User: What surface does this 63-residue minibinder cover on the Cys-tRNA(Pro)/Cys-tRNA(Cys) deacylase from Cyanophyceae?

Target: MKTNAVRVLDNLGIAYELREYEVDPDNLAAESVAEKIGLPPEQVFKTLVARGDRNGICLAVIGGNMQLDLKALAKLSGDRKIETVPLKEVQPLTGYIRGGVTALACKKDYPVYVDELIELFDVISISAGMRGLQILLAPSDYLRAVKGKIGAIAQDK

Starting binder: MRTYERIIRLAERLIRMISRKGHPDLVSILRDLLPRFLAGDISFEELREELRKIYRQFFKSKR

In silico complex, binder last:
């Protein structure tokens, strides 16, 4: 199945693999997704929507086993303060629902910030823009596709 | 060269993260790897693979 996120990769000539999984509506966590697709949680990357006081909406991409370091993100984005957006705002801002958020083919062309631990892996997993479908691809290709800026924006839980 | 600098930065970040959680065995392995890489005794890809293994071991998601 070709989502808008997958079409972006096709248009860029990027190699990828798709993995389907059975959605648990009571547990959408990246760690649960990782188990279902057979990858370590640190290799599955989640996309969070944040709002900076100076530069507005941005996307933060971090390992599924980590939490966002808002202070580090603010420094990287050039904001004084950043907060994650309330869940109700995610779909209007991105066009994606919770559990299906991806930086590929968002409703608007937001700045994308990616945690540097992504570079440890040959392959990572990210949402295809819908629940039940993941994209596996090389980190260098992902960074190119999302025009991602790398920084140390994740911290241990 | 930018990749070279990034892997060193990643190794140092892993040392800090793991040291905070009290894994002296993993920290010892990390501190041994970086000088060997800088001396040319192990390759970039060998270092990256070892860092990945340590990172996975540090996160006990699989037990």
């Amino acid at each position: 199945m070709k989502t808008n996120a997958v079409r972006v990769l096709d248009n860029l000539g990027i190699a990828y693999e798709l993995r389907e999984y059975e959605v648990d509506p009571d547990n959408l966590a990246a760690e649960s997704v990782a188990e279902k697709i057979g990858l370590p949680p640190e290799q599955v990357f989640k996309t969070l929507v944040a709002r900076g006081d100076r530069n507005g909406i941005c996307l933060a991409v971090i390992g599924g086993n980590m939490q966002l370091d808002l202070k580090a993100l603010a420094k990287l984005s050039g904001d004084r303060k950043i907060e994650t957006v309330p869940l109700k705002e995610v779909q209007p801002l991105t066009g994606y629902i919770r559990g299906g958020v991806t930086a590929l083919a968002c409703k608007k062309d937001y700045p994308v910030y990616v945690d540097e631990l992504i570079e440890l892996f040959d392959v990572i997993s990210i949402s295809a823009g819908m629940r039940g479908l993941q994209i596996l691809l090389a980190p260098s290709d992902y960074l190119r596709a999302v025009k991602g800026k790398i920084g140390a924006i994740a911290q241990d839980k | 060269m930018r990749t070279y600098e990034r892997i060193i930065r990643l190794a140092e970040r892993l040392i800090r993260m793991i040291s905070r959680k009290g894994h002296p065995d993993l920290v010892s392995i990390l501190r041994d790897l970086l000088p060997r890489f800088l001396a040319g005794d192990i390759s970039f890809e060998e270092l990256r693979e070892e860092l990945r293994k340590i990172y996975r071991q540090f996160f006990k998601s699989k037990r």

Advisor: Its first and third helices cover a hydrophobic patch of target Leu117, Leu120 and Phe121, bordered by acidic residues including Glu42, Glu116, Glu119 and Asp156. All structures and binding outcomes here are computed, with no experiment behind them.

User: Which way does predicted binding move with p.Arg52Val/p.Arg56His?

Advisor: It stays about flat. Both third-helix arginines give up salt bridges, to target Asp122 and Glu42 respectively. Val52 rests against target Leu120 and Phe121 while His56 hydrogen-bonds to Glu42, perhaps compensating. The starting design remains the incumbent, the best so far, on which the next round builds.

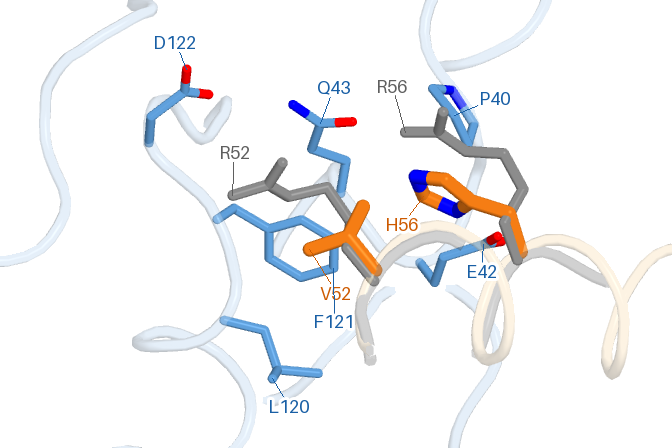
Binder p.Arg52Val/p.Arg56His near target Glu42, Phe121 and Asp122, with old side chains gray, new ones orange and target residues blue. Dashes in these pictures mark polar contacts in a single prediction; the discussion ignores those that don't recur across predictions.

User: Is p.Phe44His/p.Arg52Ala/p.Phe58Tyr enhancing, neutral or detrimental for modelled affinity?

Advisor: Enhancing, so this becomes the incumbent. Tyr58 adds a hydroxyl and hydrogen-bonds to target Asp156, which phenylalanine only grazed. Ala52 gives up the salt bridge to target Asp122, and position 44 has no lasting contact. Tyrosine plausibly helps, but no mutation is isolated.

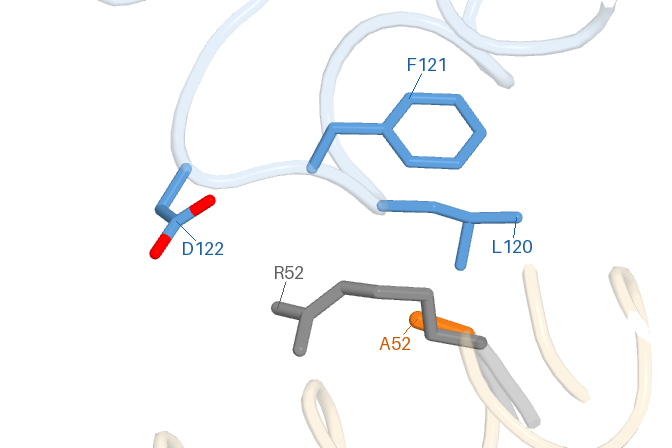
Binder p.Arg52Ala beside target Leu120, Phe121 and Asp122.

User: With p.Arg13Asp/p.Met17Gln, is predicted binding increased, decreased or unchanged?

Advisor: Greatly decreased. In the first helix, Arg13 pairs with target Asp115 and Glu116 and hydrogen-bonds to the Ala154 backbone. Aspartate loses these links and probably repels Glu116. Gln17 also loosens methionine's contact with target Asp156.

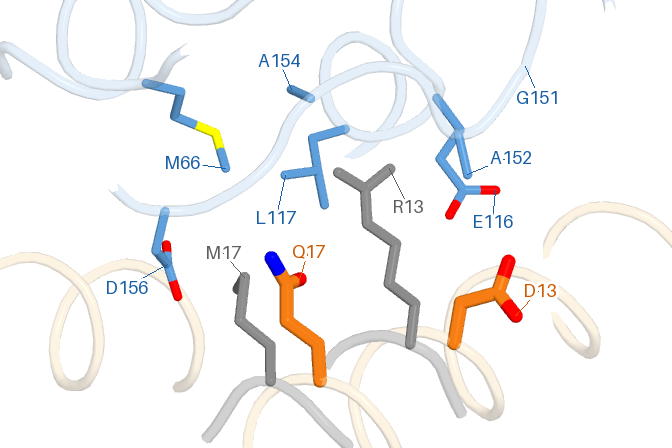
Binder p.Arg13Asp/p.Met17Gln near target Glu116, Ala154 and Asp156.

User: Briefly, p.Leu10Tyr/p.Arg48Glu and predicted binding?

Advisor: They impair it severely. Tyr10 keeps leucine's packing and adds a hydrogen bond to target Glu119, but Glu48 loses arginine's packing and backbone hydrogen bond with target Leu120. That loss, extra negative charge or tyrosine's bulk could be responsible.

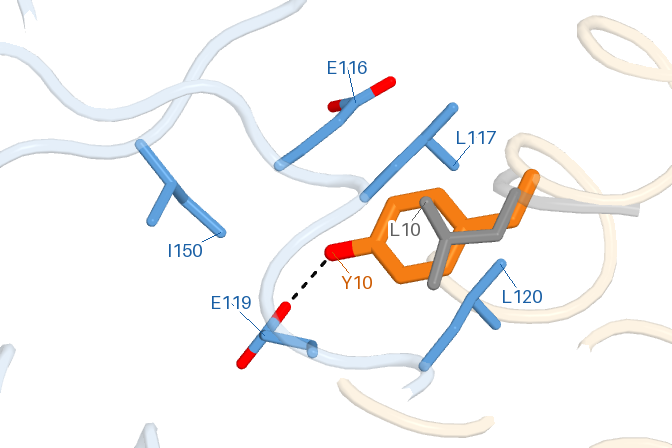
Binder p.Leu10Tyr among target Glu116, Leu117, Glu119 and Leu120.

User: Suppose p.Arg6Asn/p.Arg9Tyr/p.Leu10Glu were introduced. What would happen?

Advisor: Binding is predicted to weaken sharply. The binder cannot be placed reliably, so its new contacts are unknown. Arg6 and Arg9 had paired with target Glu119 and Glu116; removing them while putting an acid at the hydrophobic patch probably spoils the chemical match.

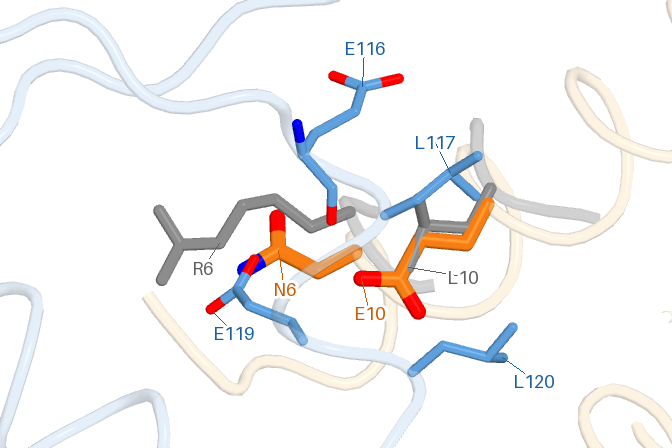
Binder p.Arg6Asn/p.Leu10Glu with target Glu116, Glu119 and Leu120.

User: Is p.Leu10Ile/p.Arg56His likely to strengthen binding?

Advisor: Yes, it is predicted to, and both mutations carry forward. Ile10 keeps target Glu116 and Leu120 but drops Leu117 and Glu119. His56 keeps arginine's packing and adds a hydrogen bond to target Glu42. Elsewhere, binder Arg6 reaches target Ile150, and binder Tyr55 hydrogen-bonds to target Asn65. His56 also appeared in a neutral pair, so the credit is uncertain.

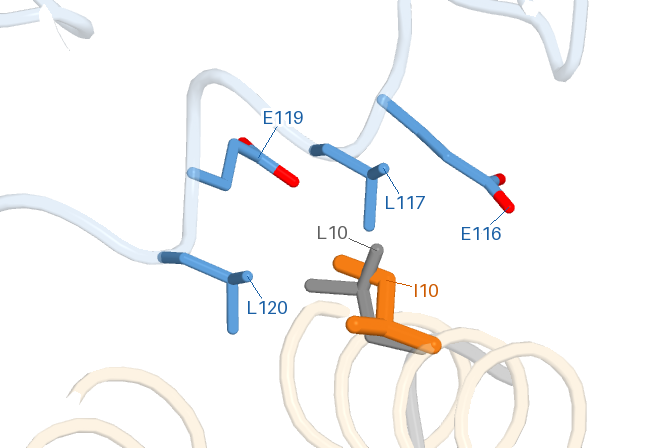
Binder p.Leu10Ile beside target Glu116, Leu117 and Leu120.

User: Which direction does computed binding take with p.Gln57Glu/p.Lys62Gln?

Advisor: It stays roughly level, and the incumbent stands. Position 57 engages nothing consistently, and Gln62 loses lysine's salt bridge to target Asp156, suggesting that bridge is dispensable.

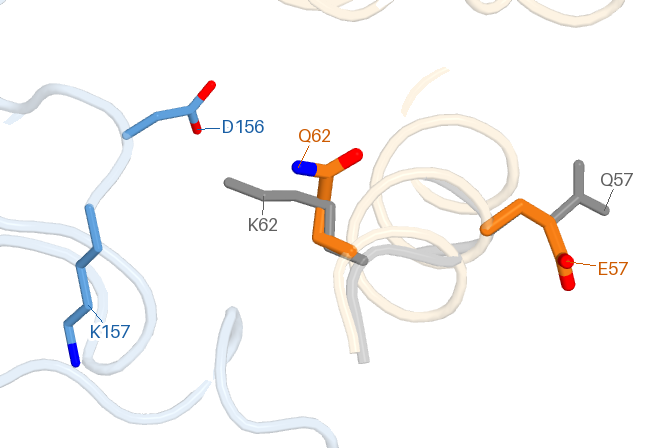
Binder p.Gln57Glu/p.Lys62Gln with target Asp156 and Lys157.

User: How would you classify p.Arg6His/p.Lys21Ser for predicted affinity?

Advisor: Detrimental. His6 only hydrogen-bonds to target Glu119, whereas the longer, charged arginine forms a salt bridge there and reaches Ile150. Position 21 is marginal either way, making the arginine's loss the likelier cause.

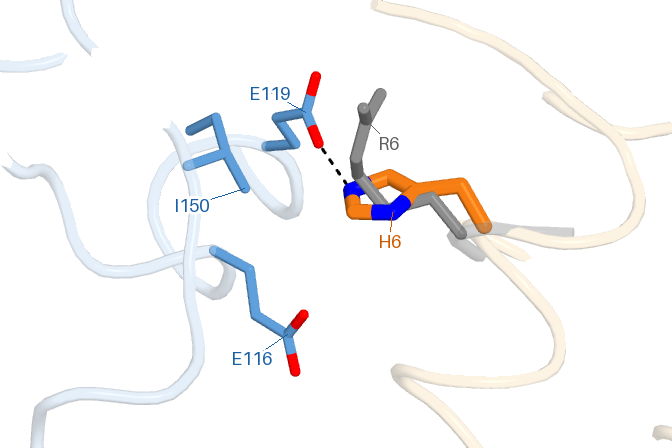
Binder p.Arg6His near target Glu116, Glu119 and Ile150.

User: Does p.Pro35Ala/p.His56Thr leave modelled binding increased, decreased or unchanged?

Advisor: Decreased. The smaller Thr56 still hydrogen-bonds to target Glu42 but no longer nestles against it or Pro40, so packing may matter here. Position 35, in the second helix, has no persistent target contact, though an indirect effect is possible.

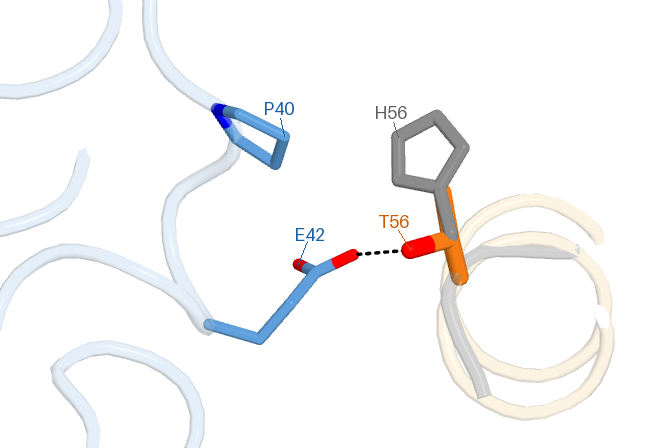
Binder p.His56Thr beside target Pro40 and Glu42.

User: In short, p.Glu12His/p.Phe59Ala and expected binding?

Advisor: They improve it, giving a new incumbent. Ala59 surrenders phenylalanine's packing against target Pro41 and Asn65, while binder Arg63 now meets Pro41 and forms a salt bridge with target Glu42. Removing the ring may make room for it. His12 stays off the interface, though shedding an acid could suit this acidic surface.

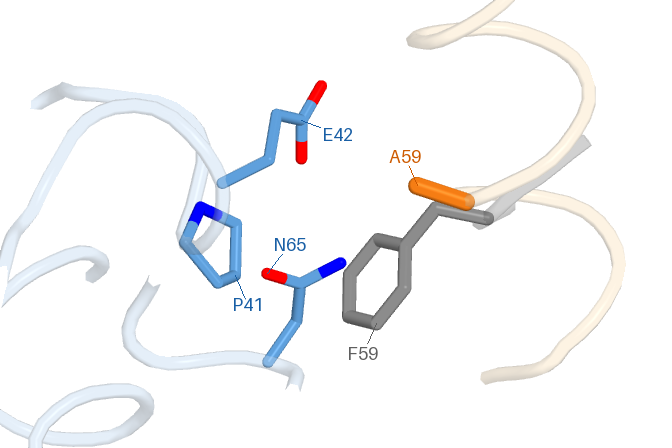
Binder p.Phe59Ala near target Pro41, Glu42 and Asn65.

User: What if the binder carried p.Ile8Val/p.Pro24Met/p.Glu50Gly?

Advisor: Little change is predicted, so these are not kept. None of these positions holds a target contact before or after, and a new contact between binder Leu14 and target Leu120 brings no evident gain.

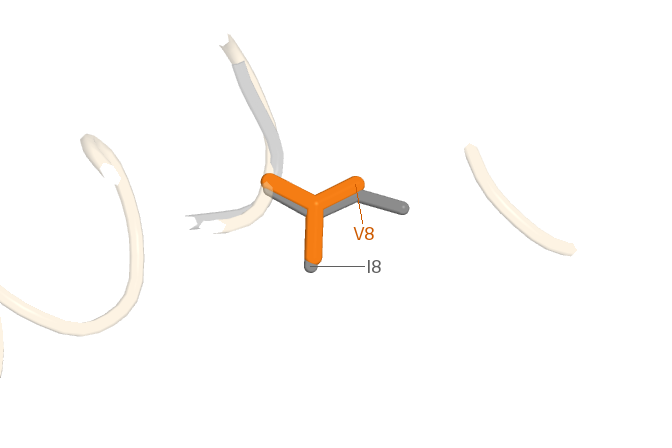
Binder p.Ile8Val, with no target residue near enough to draw.

User: Should p.His56Asp/p.Tyr58Arg/p.Lys62Arg strengthen binding?

Advisor: No, predicted binding is much weaker. Asp56 replaces a hydrogen bond to target Glu42 with a nearby like charge. Arg58 pairs with target Glu42 and Asp156, but Arg62 loses Asp156, and binder Arg63 disengages. The new bridges apparently cannot offset this.

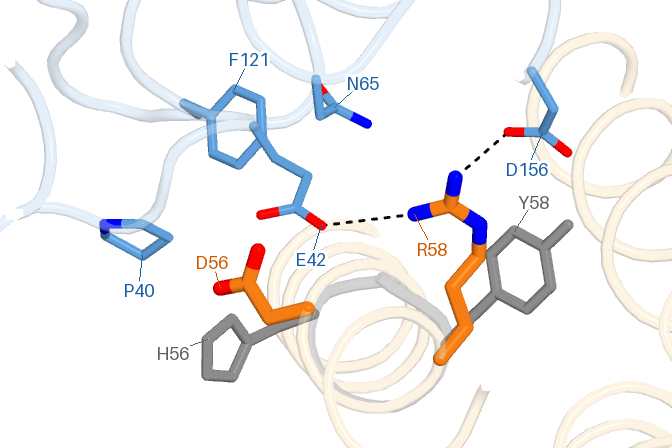
Binder p.His56Asp/p.Tyr58Arg near target Pro40, Glu42 and Asp156.

User: Where does predicted binding go with p.Arg48Phe/p.Ala59Leu?

Advisor: Steeply downward. Phe48 lies against target Glu119 and Leu120 but cannot donate arginine's hydrogen bond to the backbone. Leu59 leans on target Glu42, and binder Arg63 loses its hold there. Either mutation could be costly.

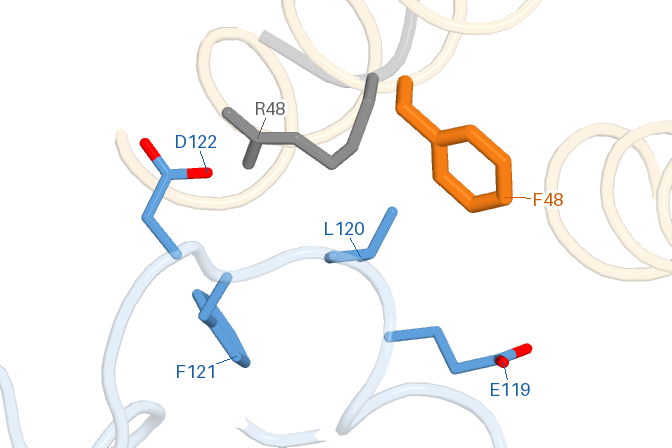
Binder p.Arg48Phe beside target Glu119, Leu120 and Asp122.

User: Is p.Tyr55Glu/p.Ala59Tyr/p.Lys62Trp enhancing, neutral or detrimental?

Advisor: Strongly detrimental to predicted affinity, and the binder shifts position. Tyr55 covers target Leu117, Leu120 and Phe121, which glutamate merely brushes; a charge probably suits that patch poorly. Tyr59 meets target Glu42 and Asn65, while binder positions 62 and 63 lose their salt bridges.

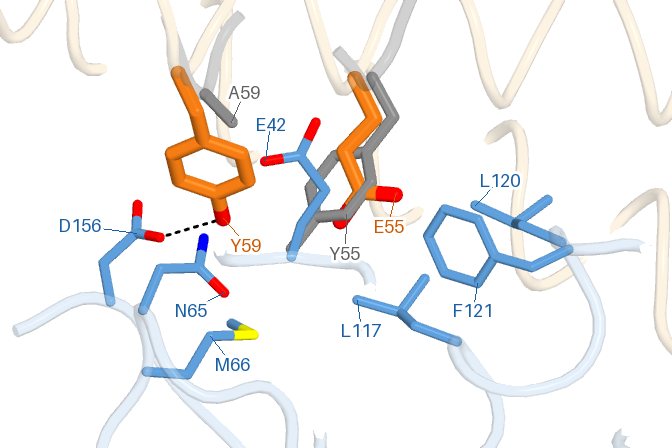
Binder p.Tyr55Glu/p.Ala59Tyr with target Glu42, Asn65, Leu117, Leu120 and Phe121.

User: Is computed binding increased, decreased or unchanged by p.Leu14Val/p.His56Gln?

Advisor: Essentially unchanged, so the incumbent stays. Gln56 hydrogen-bonds to target Glu42 and Gln43 and trades packing against Pro40 for Glu42 and Phe121, apparently an even exchange. Position 14 only skims the target with either side chain.

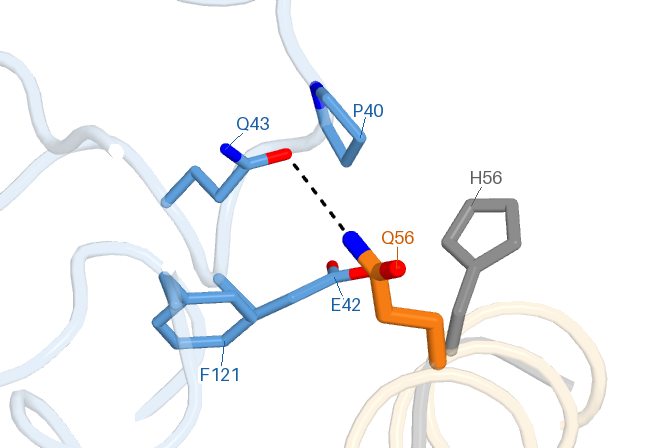
Binder p.His56Gln among target Pro40, Glu42, Gln43 and Phe121.

User: Briefly, p.Ile10Asn/p.Arg13Lys/p.His56Phe and modelled binding?

Advisor: They impair it. Lys13 retains target Asp115 and Leu117 but loses Glu116, Ala152 and Ala154. Phe56 packs without hydrogen-bonding to target Glu42. Asn10 gains a bond to the target's Glu116 backbone, but brings a polar group to the hydrophobic patch.

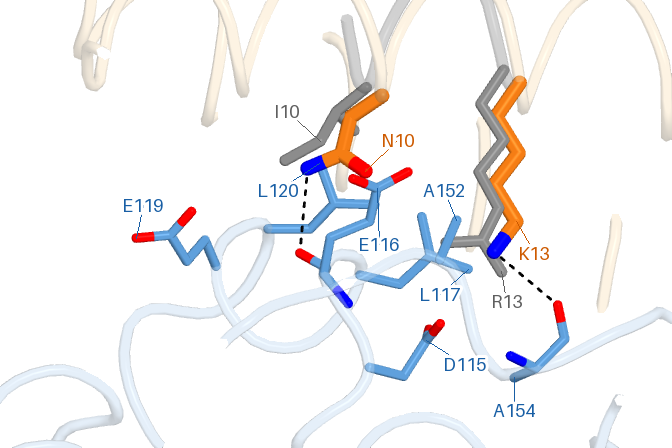
Binder p.Ile10Asn/p.Arg13Lys near target Asp115, Glu116, Leu120 and Ala154.

User: Suppose p.Arg13Lys/p.Tyr55Ile/p.Tyr58His were introduced?

Advisor: Predicted binding would weaken greatly. Lys13 keeps only the bond to the target's Ala154 backbone, and Ile55 retains only target Phe121. His58 still hydrogen-bonds to target Asp156, but binder Arg63 lets go. Lysine and isoleucine seem unable to span what arginine and tyrosine cover.

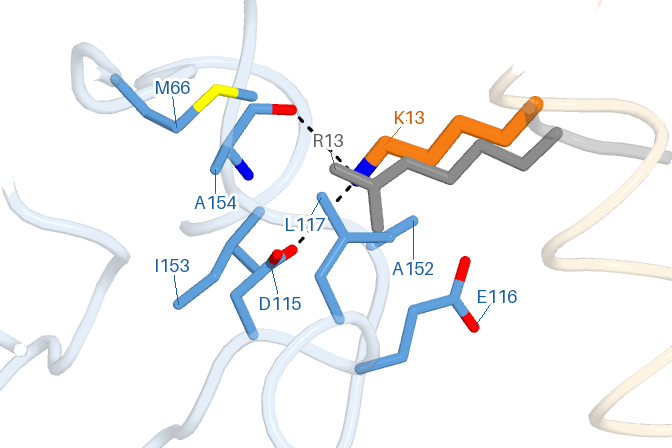
Binder p.Arg13Lys beside target Asp115, Glu116 and Ala154.

User: Which design is best overall?

Advisor: The incumbent from round ten, carrying p.Leu10Ile/p.Glu12His/p.Phe44His/p.Arg52Ala/p.Arg56His/p.Phe58Tyr/p.Phe59Ala. It is predicted to bind far better than the start, with a confidently modelled interface.

Final binder: MRTYERIIRIAHRLIRMISRKGHPDLVSILRDLLPRFLAGDISHEELREELAKIYHQYAKSKR

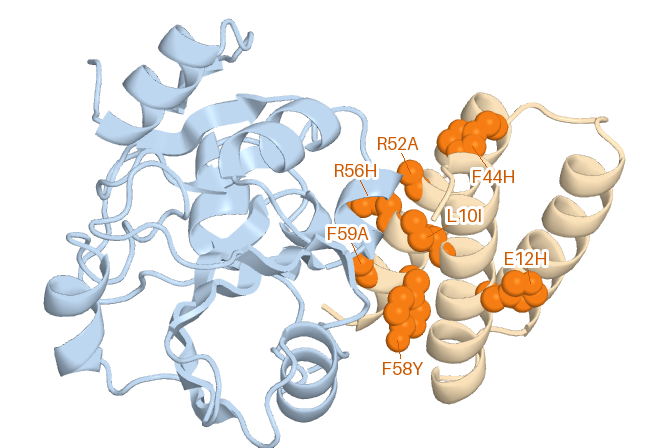
The final complex, with the target pale blue, the binder pale orange and side chains that differ from the start as orange spheres.

User: What does this target want from a binder?

Advisor: Mutations come in groups, so individual roles are inferred. On the first helix, the predictions favor arginines at 6 and 13 facing target Glu119, Asp115 and Glu116, with an aliphatic residue at 10. On the third, they favor Arg48 bonding to the backbone of target Leu120, Tyr55 across the hydrophobic patch and Tyr58 at target Asp156. Binder Leu51 also touches the patch but is never varied.

Position 56 does well with histidine or glutamine, which both pack and hydrogen-bond, and a small residue at 59 appears to let binder Arg63 reach target Glu42. The predictions disfavor designs with acids at binder positions 10, 13, 48, 55 or 56, lysine at 13, or renewed bulk at 59.